# Mutating a minibinder against a Ruminococcus DUF3781 domain-containing protein

The target, a DUF3781 domain-containing protein from Ruminococcus: MKDNIELLKHIDELHTTDMGELRIARNTGCAPANAVEFCREIITDCDAVITRRGKNFYALCGGIEITVNASSFTIITAHKHRENIDN

The starting binder, 91 residues long: FRREVKEFLERQMRILLEVRNLRELRAFFDRFERDYDRLSPAARRFLGRDFERKMRVLKRKAEEGGESTFERIQDQAEDALMQFYVDHFEQ

Predicted starting complex, target first:
Amino acid sequence: MKDNIELLKHIDELHTTDMGELRIARNTGCAPANAVEFCREIITDCDAVITRRGKNFYALCGGIEITVNASSFTIITAHKHRENIDN
Amino acid sequence: FRREVKEFLERQMRILLEVRNLRELRAFFDRFERDYDRLSPAARRFLGRDFERKMRVLKRKAEEGGESTFERIQDQAEDALMQFYVDHFEQ
């Protein structure tokens, strides 16, 4: 509960790097230009479960997990929260 | 040396994201090692021993592991590159 309030207070600061856009797009299928907005919509979903572990927040919603650096609010990755079953 | 490290990490990540199998992952680590050795001493010091050891461990796992370990090792290498980049080049 406390962790989601803290991340959401800074939701307008959410961003990623050029590399992060590519990583998010590869993992989720979104266009790289939409990577941050894709993640923001997931993080702000009322069903999102947000925790902090070490340096990062982890937001889980709808089978997607998003990792956000807690110091800079930089998205490190997003991926489908499933075992890596595909090739 | 900060710019040197930043560009190095960006290049390595772009290559790593396109790796598709264990053979290509092993080639990535071989290339990574060569590119790392070409960095200035100051750049290598900035990256630090923990980063170097982590990448070396992942290389060894790729050499010893079977194809089923490929995606986990790739993801762990991506995490190492991204975490360092974000920790040092994002405010």
């Amino acid at each position: 509960m406390k962790d989601n309030i803290e991340l959401l207070k800074h939701i307008d600061e959410l961003h990623t790097t050029d590399m992060g856009e590519l990583r998010i797009a590869r993992n989720t299928g979104c266009a790289p230009a939409n990577a941050v907005e894709f993640c923001r919509e997931i993080i702000t979903d009322c069903d999102a479960v947000i925790t902090r572990r070490g340096k990062n927040f982890y937001a889980l919603c709808g089978g997607i997990e998003i990792t956000v650096n807690a110091s800079s609010f930089t998205i490190i990755t997003a991926h489908k929260h499933r075992e890596n079953i595909d090739n | 040396f900060r710019r040197e490290v930043k560009e190095f990490l960006e290049r390595q990540m772009r290559i790593l994201l396109e790796v598709r199998n264990l053979r290509e992952l092993r080639a990535f680590f071989d290339r990574f090692e060569r590119d790392y050795d070409r960095l200035s001493p100051a750049a290598r010091r900035f990256l630090g021993r923990d980063f170097e050891r982590k990448m070396r461990v992942l290389k060894r796992k790729a050499e010893e592991g079977g194809e089923s370990t490929f995606e986990r090792i790739q993801d762990q290498a991506e995490d190492a590159l991204m975490q360092f980049y974000v920790d040092h080049f994002e405010q």

The target site combines a helical face, carrying Asp18, Met19, Arg23 and Arg26, with nearby strands and loops. The binder meets it with helices 1 and 5 and its C-terminal tail. All structures and binding changes here are computed, with nothing measured at the bench. Each candidate mutates the reference, the best binder so far, and is compared with it.

## R14K

Binder Arg14, in helix 1, has no steady target contact. With lysine there, predicted binding is essentially unchanged, and the starting design remains the reference. Lys14 keeps the positive charge and also finds no partner.

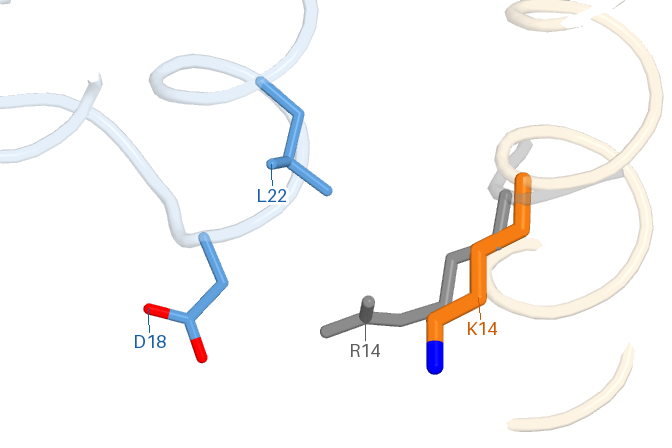
R14K near target Asp18 and Leu22, with the old side chain gray, the new one orange and target residues blue. The close-ups each come from a single predicted structure, whose polar contacts are dashed; the text follows the consensus of the predictions, so the two can differ.

## E71D

Binder Glu71, in helix 5, makes no lasting contact with the target. Shortening it brings neither a predicted gain nor a loss, so it is not kept. Asp71 likewise stays out of the interface.

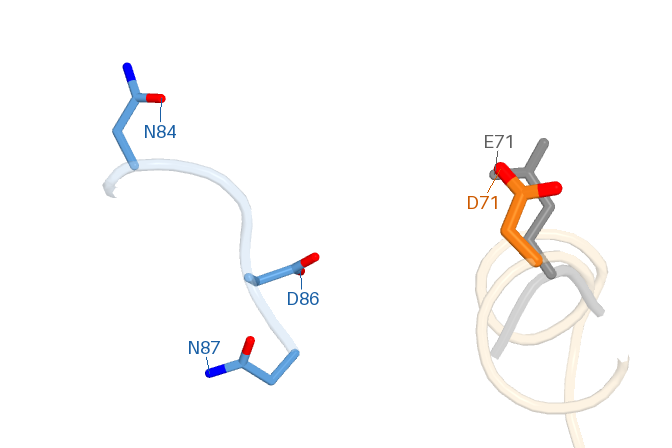
E71D with target Asn84, Asp86 and Asn87.

## E10R/D75E/M82F

Binder Glu10 rests on target Met19, Asp75 forms a salt bridge and backbone hydrogen bond with target Arg23, and Met82 lies against target Met19 and Ile76. This candidate is predicted to bind more tightly and becomes the reference.

Arg10 keeps the methionine contact and pairs with target Asp18. Phe82 packs against target Met19 and Arg23, while Glu75 only grazes target Arg23 and His79. Replacing a like charge near Asp18 and enlarging a hydrophobic side chain could both help, but their contributions cannot be separated here.

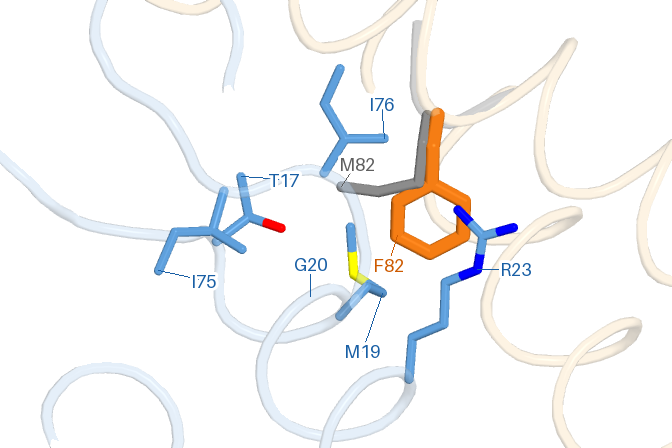
M82F among target Thr17, Met19, Gly20, Arg23 and Ile76.

## E78I/Q83H/D87E

Along helix 5, Glu78 pairs with target Arg23 and Arg26, Gln83 hydrogen-bonds to target Asn56, and Asp87 engages target Lys55 and Asn69. The result is a large predicted loss, and all three mutations are dropped. The binder cannot be placed reliably, so there are no new contacts to interpret. Disturbing several polar pairings together may be too much.

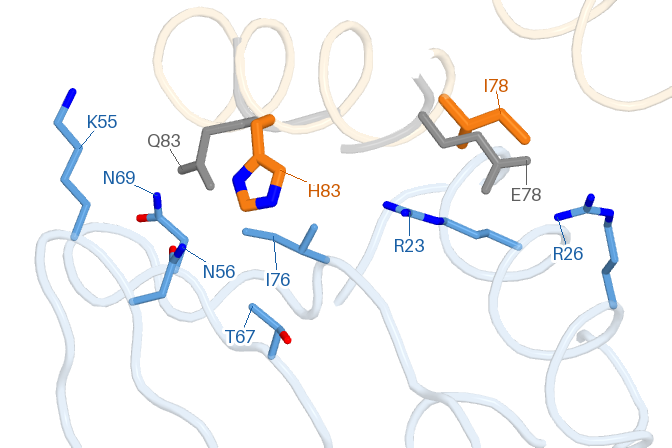
Q83H and E78I with target Arg23, Arg26, Lys55 and Asn56.

## R10F

Binder Arg10 bridges to target Asp18 and leans on Met19. With phenylalanine, the candidate is predicted to bind far more weakly and is discarded. The ring lies against target Asp18, Met19 and Leu22, but the salt bridge goes, as does binder Gln83's hydrogen bond. Extra packing apparently cannot replace a charge partner beside the aspartate.

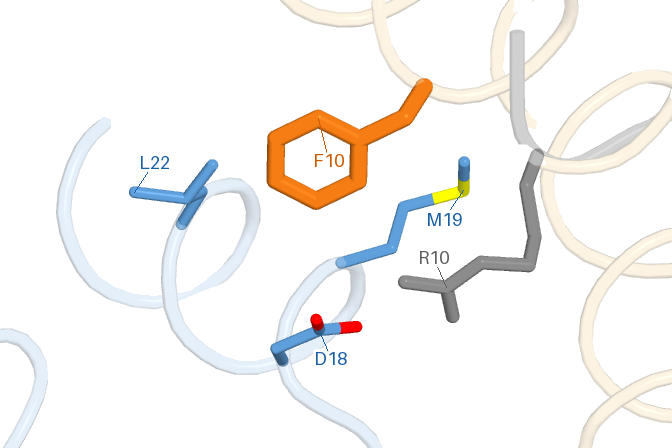
R10F beside target Asp18, Met19 and Leu22.

## R14L

In the current reference, binder Arg14 just brushes target Met19. Leucine leaves predicted binding about level, and the reference stands. Leu14 does settle against the methionine, but this contact seems to add little.

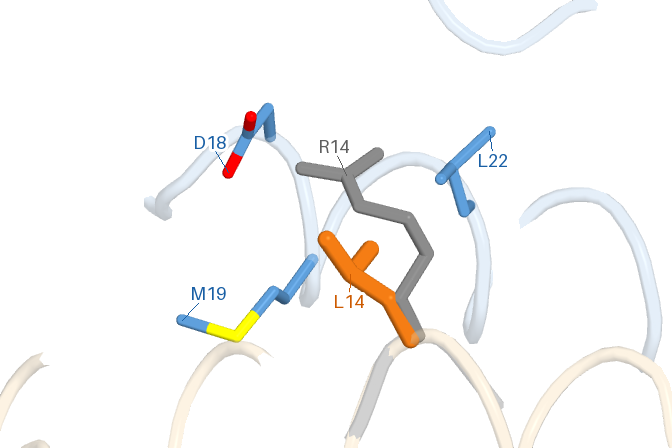
R14L near target Asp18, Met19 and Leu22.

## R14M

Methionine replaces the same Arg14 at the edge of target Met19. No real change in binding is predicted, and arginine stays. Met14 reaches both target Met19 and Leu22, yet charged and hydrophobic residues fare alike here, suggesting a tolerant position.

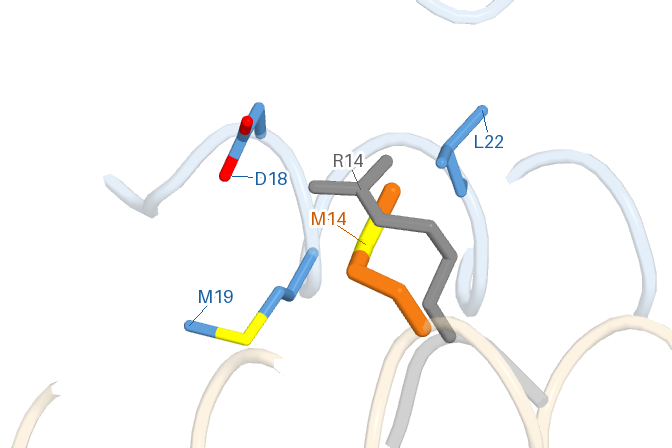
R14M alongside target Asp18, Met19 and Leu22.

## D79E

Binder Asp79, in helix 5, forms a salt bridge with target Arg23. Adding one methylene causes a large predicted loss, so aspartate is retained. Glu79 has no steady target contact despite its identical charge. The pairing probably depends on the shorter side chain positioning its carboxylate precisely.

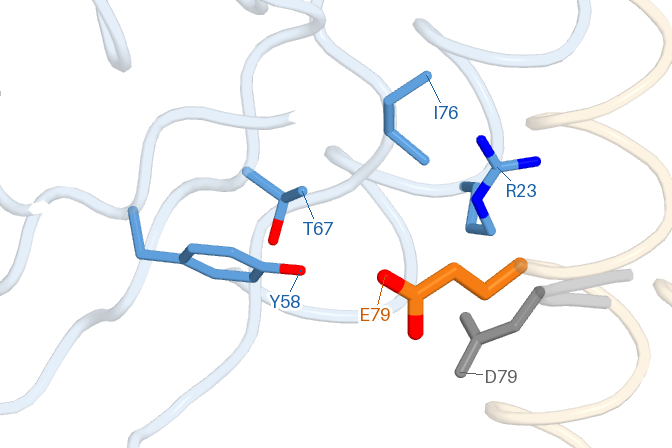
D79E with target Arg23, Tyr58, Thr67 and Ile76.

## F1P

Phe1, at the binder's N-terminus, has no regular contact with the target. Proline gives a predicted gain and joins the reference.

Pro1 makes no contact either. Elsewhere, binder Phe82 trades target Arg23 for Thr17 and Gly20, and Glu75 gains a backbone hydrogen bond with target Arg23. The same shifts accompany the neutral R14L and R14M, so the contacts do not explain the gain.

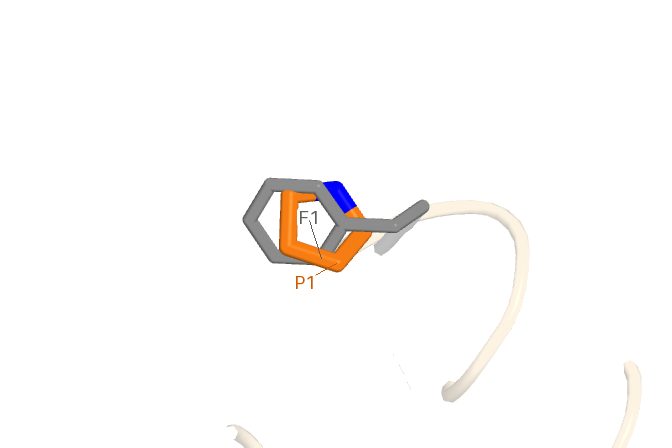
F1P, with no target residue close enough to draw.

## M13E/Q74F/E75D

Binder Met13 packs against target Met19, Gln74 skims target Arg26, and Glu75 now has a salt bridge to target Arg82 and its backbone bond with Arg23. This combination is predicted to bind much more weakly and is set aside.

Phe74 rests on target Arg26 and Asp75 keeps the bridge to Arg82. However, Glu13 hardly reaches target Met19, binder Phe82 and Tyr85 also lose it, and Glu78 lets go of target Arg26. Uncovering the methionine is a plausible cause, though no single mutation can be blamed.

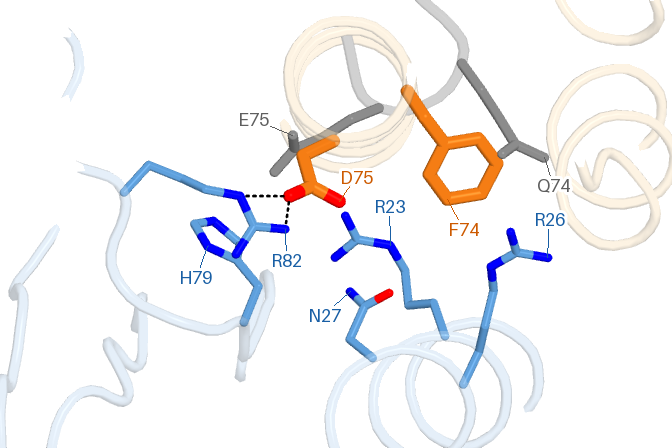
E75D and Q74F near target Arg23, Arg26, His79 and Arg82.

## F82N

Binder Phe82 covers target Thr17, Met19, Gly20 and Ile76. A large predicted loss follows with asparagine, and the ring stays. Asn82 still touches target Met19 and hydrogen-bonds to the Ile76 backbone, but a small polar group probably fills this largely nonpolar patch poorly.

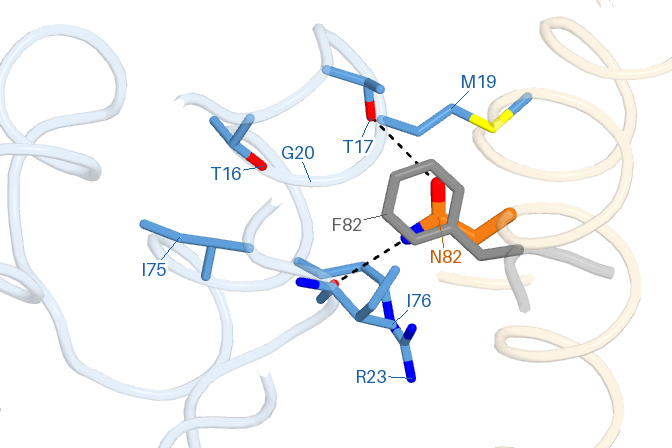
F82N among target Thr17, Met19, Gly20 and Ile76.

## E78Q

Binder Glu78 bridges target Arg23 and Arg26. The glutamine candidate is predicted to bind far more weakly, leaving the reference in place. Gln78 manages only a hydrogen bond to target Arg23, and new bridges from binder Glu18 and Glu75 do not compensate. Since the two side chains have nearly the same shape, charge is the likely difference.

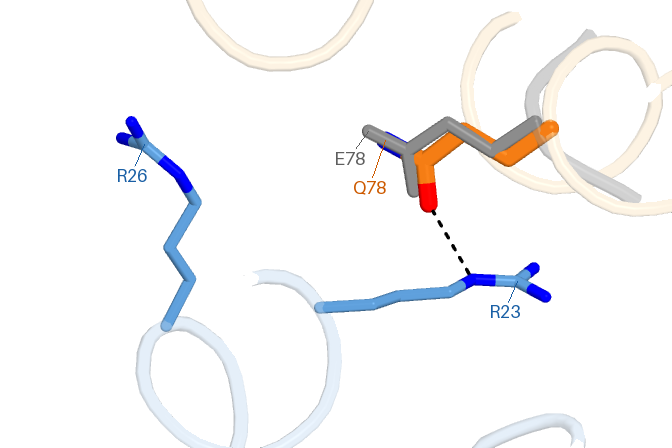
E78Q facing target Arg23 and Arg26.

## E7R

Binder Glu7, in helix 1, has no stable partner on the target. Reversing its charge yields a predicted gain, and Arg7 is carried forward. It has no steady contact either, while binder Phe82 returns to target Arg23 and Tyr85 to target Thr17. A longer-range electrostatic effect is possible, but the contacts offer no clear explanation.

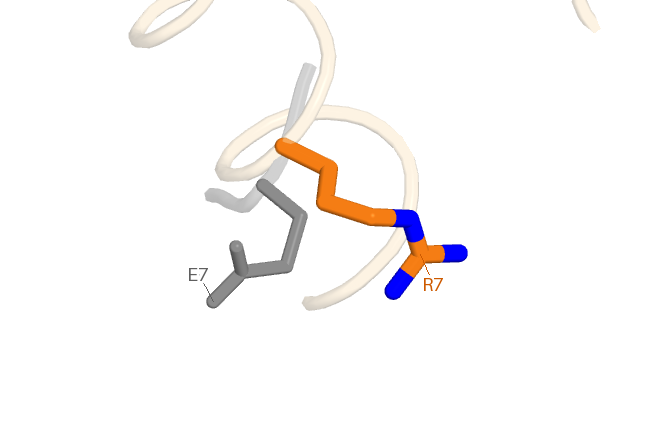
E7R, with no target residue near enough to be shown.

## Q74K/Q83L/Y85R

Binder Gln74 lightly touches target Arg26, Gln83 hydrogen-bonds to target Asn56, and Tyr85 sits on target Thr17. Together the mutations produce a large predicted loss, and none is kept.

The binder shifts on the target. Lys74 and Leu83 find no steady partners, while Arg85 lies against target Thr17 and Met19. Binder Glu75 and Glu78 lose their bridges to target Arg82 and Arg26, respectively. The missing hydrogen bond or added positive charge near an arginine-rich surface could be responsible.

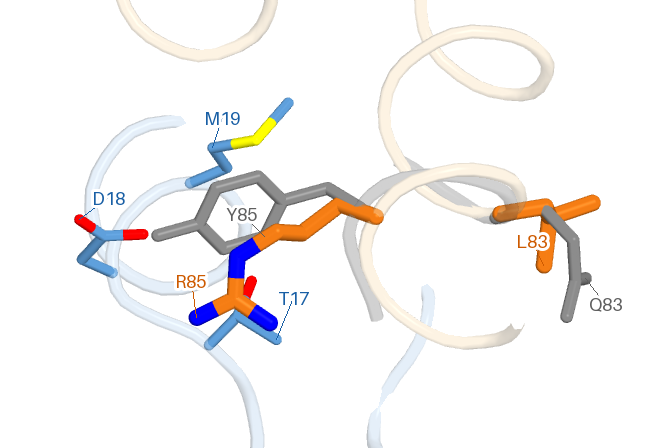
Y85R and Q83L near target Thr17, Asp18 and Met19, with the old binder laid onto the new pose.

## E90L

Glu90, in the binder's tail, hydrogen-bonds to target His15 and rests against Thr17. With leucine, the binder is predicted to bind much more weakly, so glutamate remains. Leu90 preserves the threonine contact but cannot hydrogen-bond through its side chain, suggesting that the polar link helps secure this end of the interface.

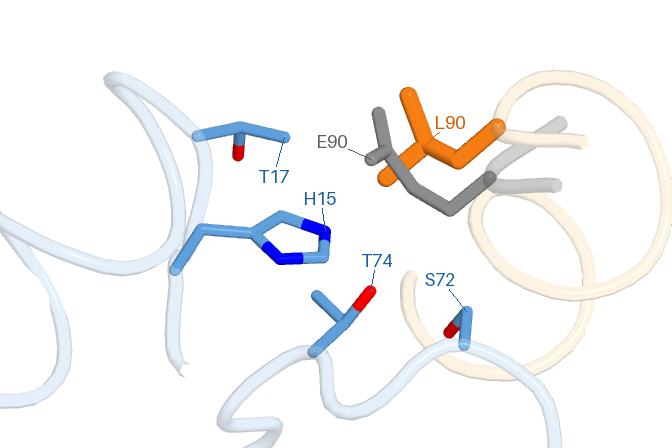
E90L with target His15, Thr17, Ser72 and Thr74.

## F82Y

Binder Phe82 now packs against target Met19 and Arg23. Adding a hydroxyl brings a predicted loss, milder than with asparagine, and is not adopted. Tyr82 hydrogen-bonds to target Thr17 and contacts Met19, Gly20 and Ile76. The ring still provides bulk, but burying a polar group may cost more than its hydrogen bond repays.

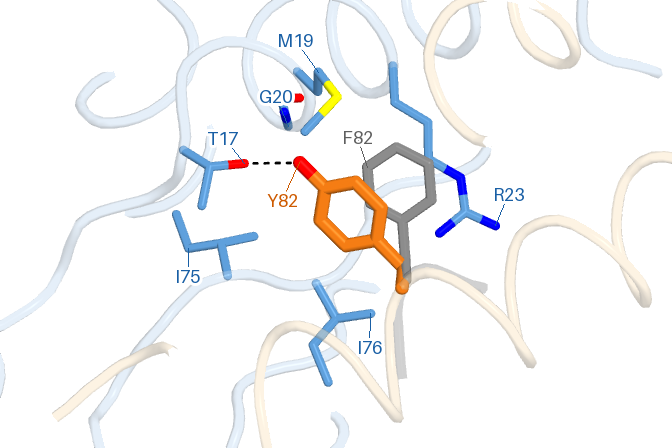
F82Y among target Thr17, Met19, Gly20, Arg23 and Ile76.

## E78K

Lysine replaces binder Glu78, the salt-bridge partner of target Arg23 and Arg26. The predicted loss is large, and the reference holds. Lys78 merely lies along target Arg23, placing positive charge beside positive charge. Together with E78Q, this points to a need for an acid here.

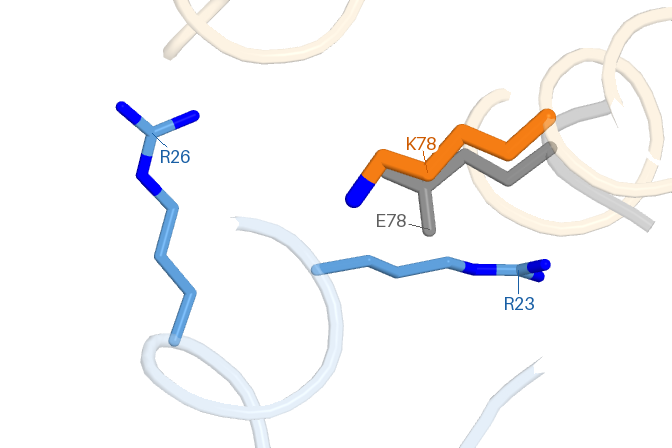
E78K facing target Arg23 and Arg26.

## The final design

The best binder carries F1P/E7R/E10R/D75E/M82F. It has a confidently modelled interface and is predicted to bind far more tightly than the start.

Its sequence: PRREVKRFLRRQMRILLEVRNLRELRAFFDRFERDYDRLSPAARRFLGRDFERKMRVLKRKAEEGGESTFERIQEQAEDALFQFYVDHFEQ

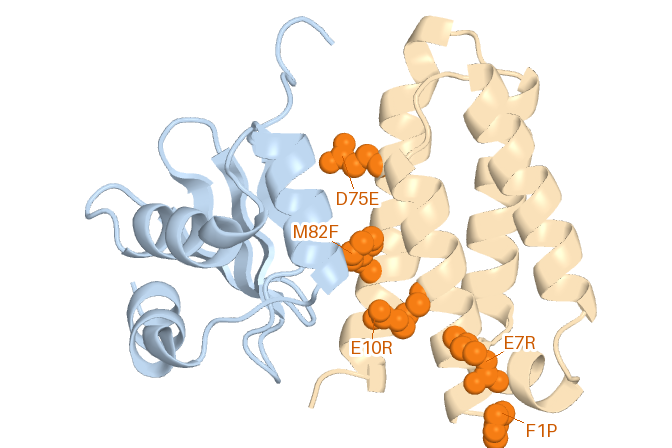
The final complex, with the target pale blue, the binder pale orange and side chains that differ from the start as orange spheres.

## What this target wants

The predictions favor a hydrophobic center surrounded by well-matched charges. Binder Phe82 and Met13 cover target Met19, and position 82 prefers a large ring without a polar group. The target's Arg23 and Arg26 call for acids: glutamate at binder position 78 and the shorter aspartate at 79. Binder Arg10 complements target Asp18, and Glu90 supplies a hydrogen bond to target His15.

Binder Gln83 and Asp87 tie helix 5 to target Asn56, Lys55 and Asn69, although neither is tested alone. Position 14 accepts varied side chains, and 71 accepts either acid. Pro1 and Arg7 are favored for reasons the contacts leave open.

The predictions argue against neutralizing or reversing the charge at 78, lengthening 79, making 82 polar, or trading the polar contacts at 10 and 90 for hydrophobic packing.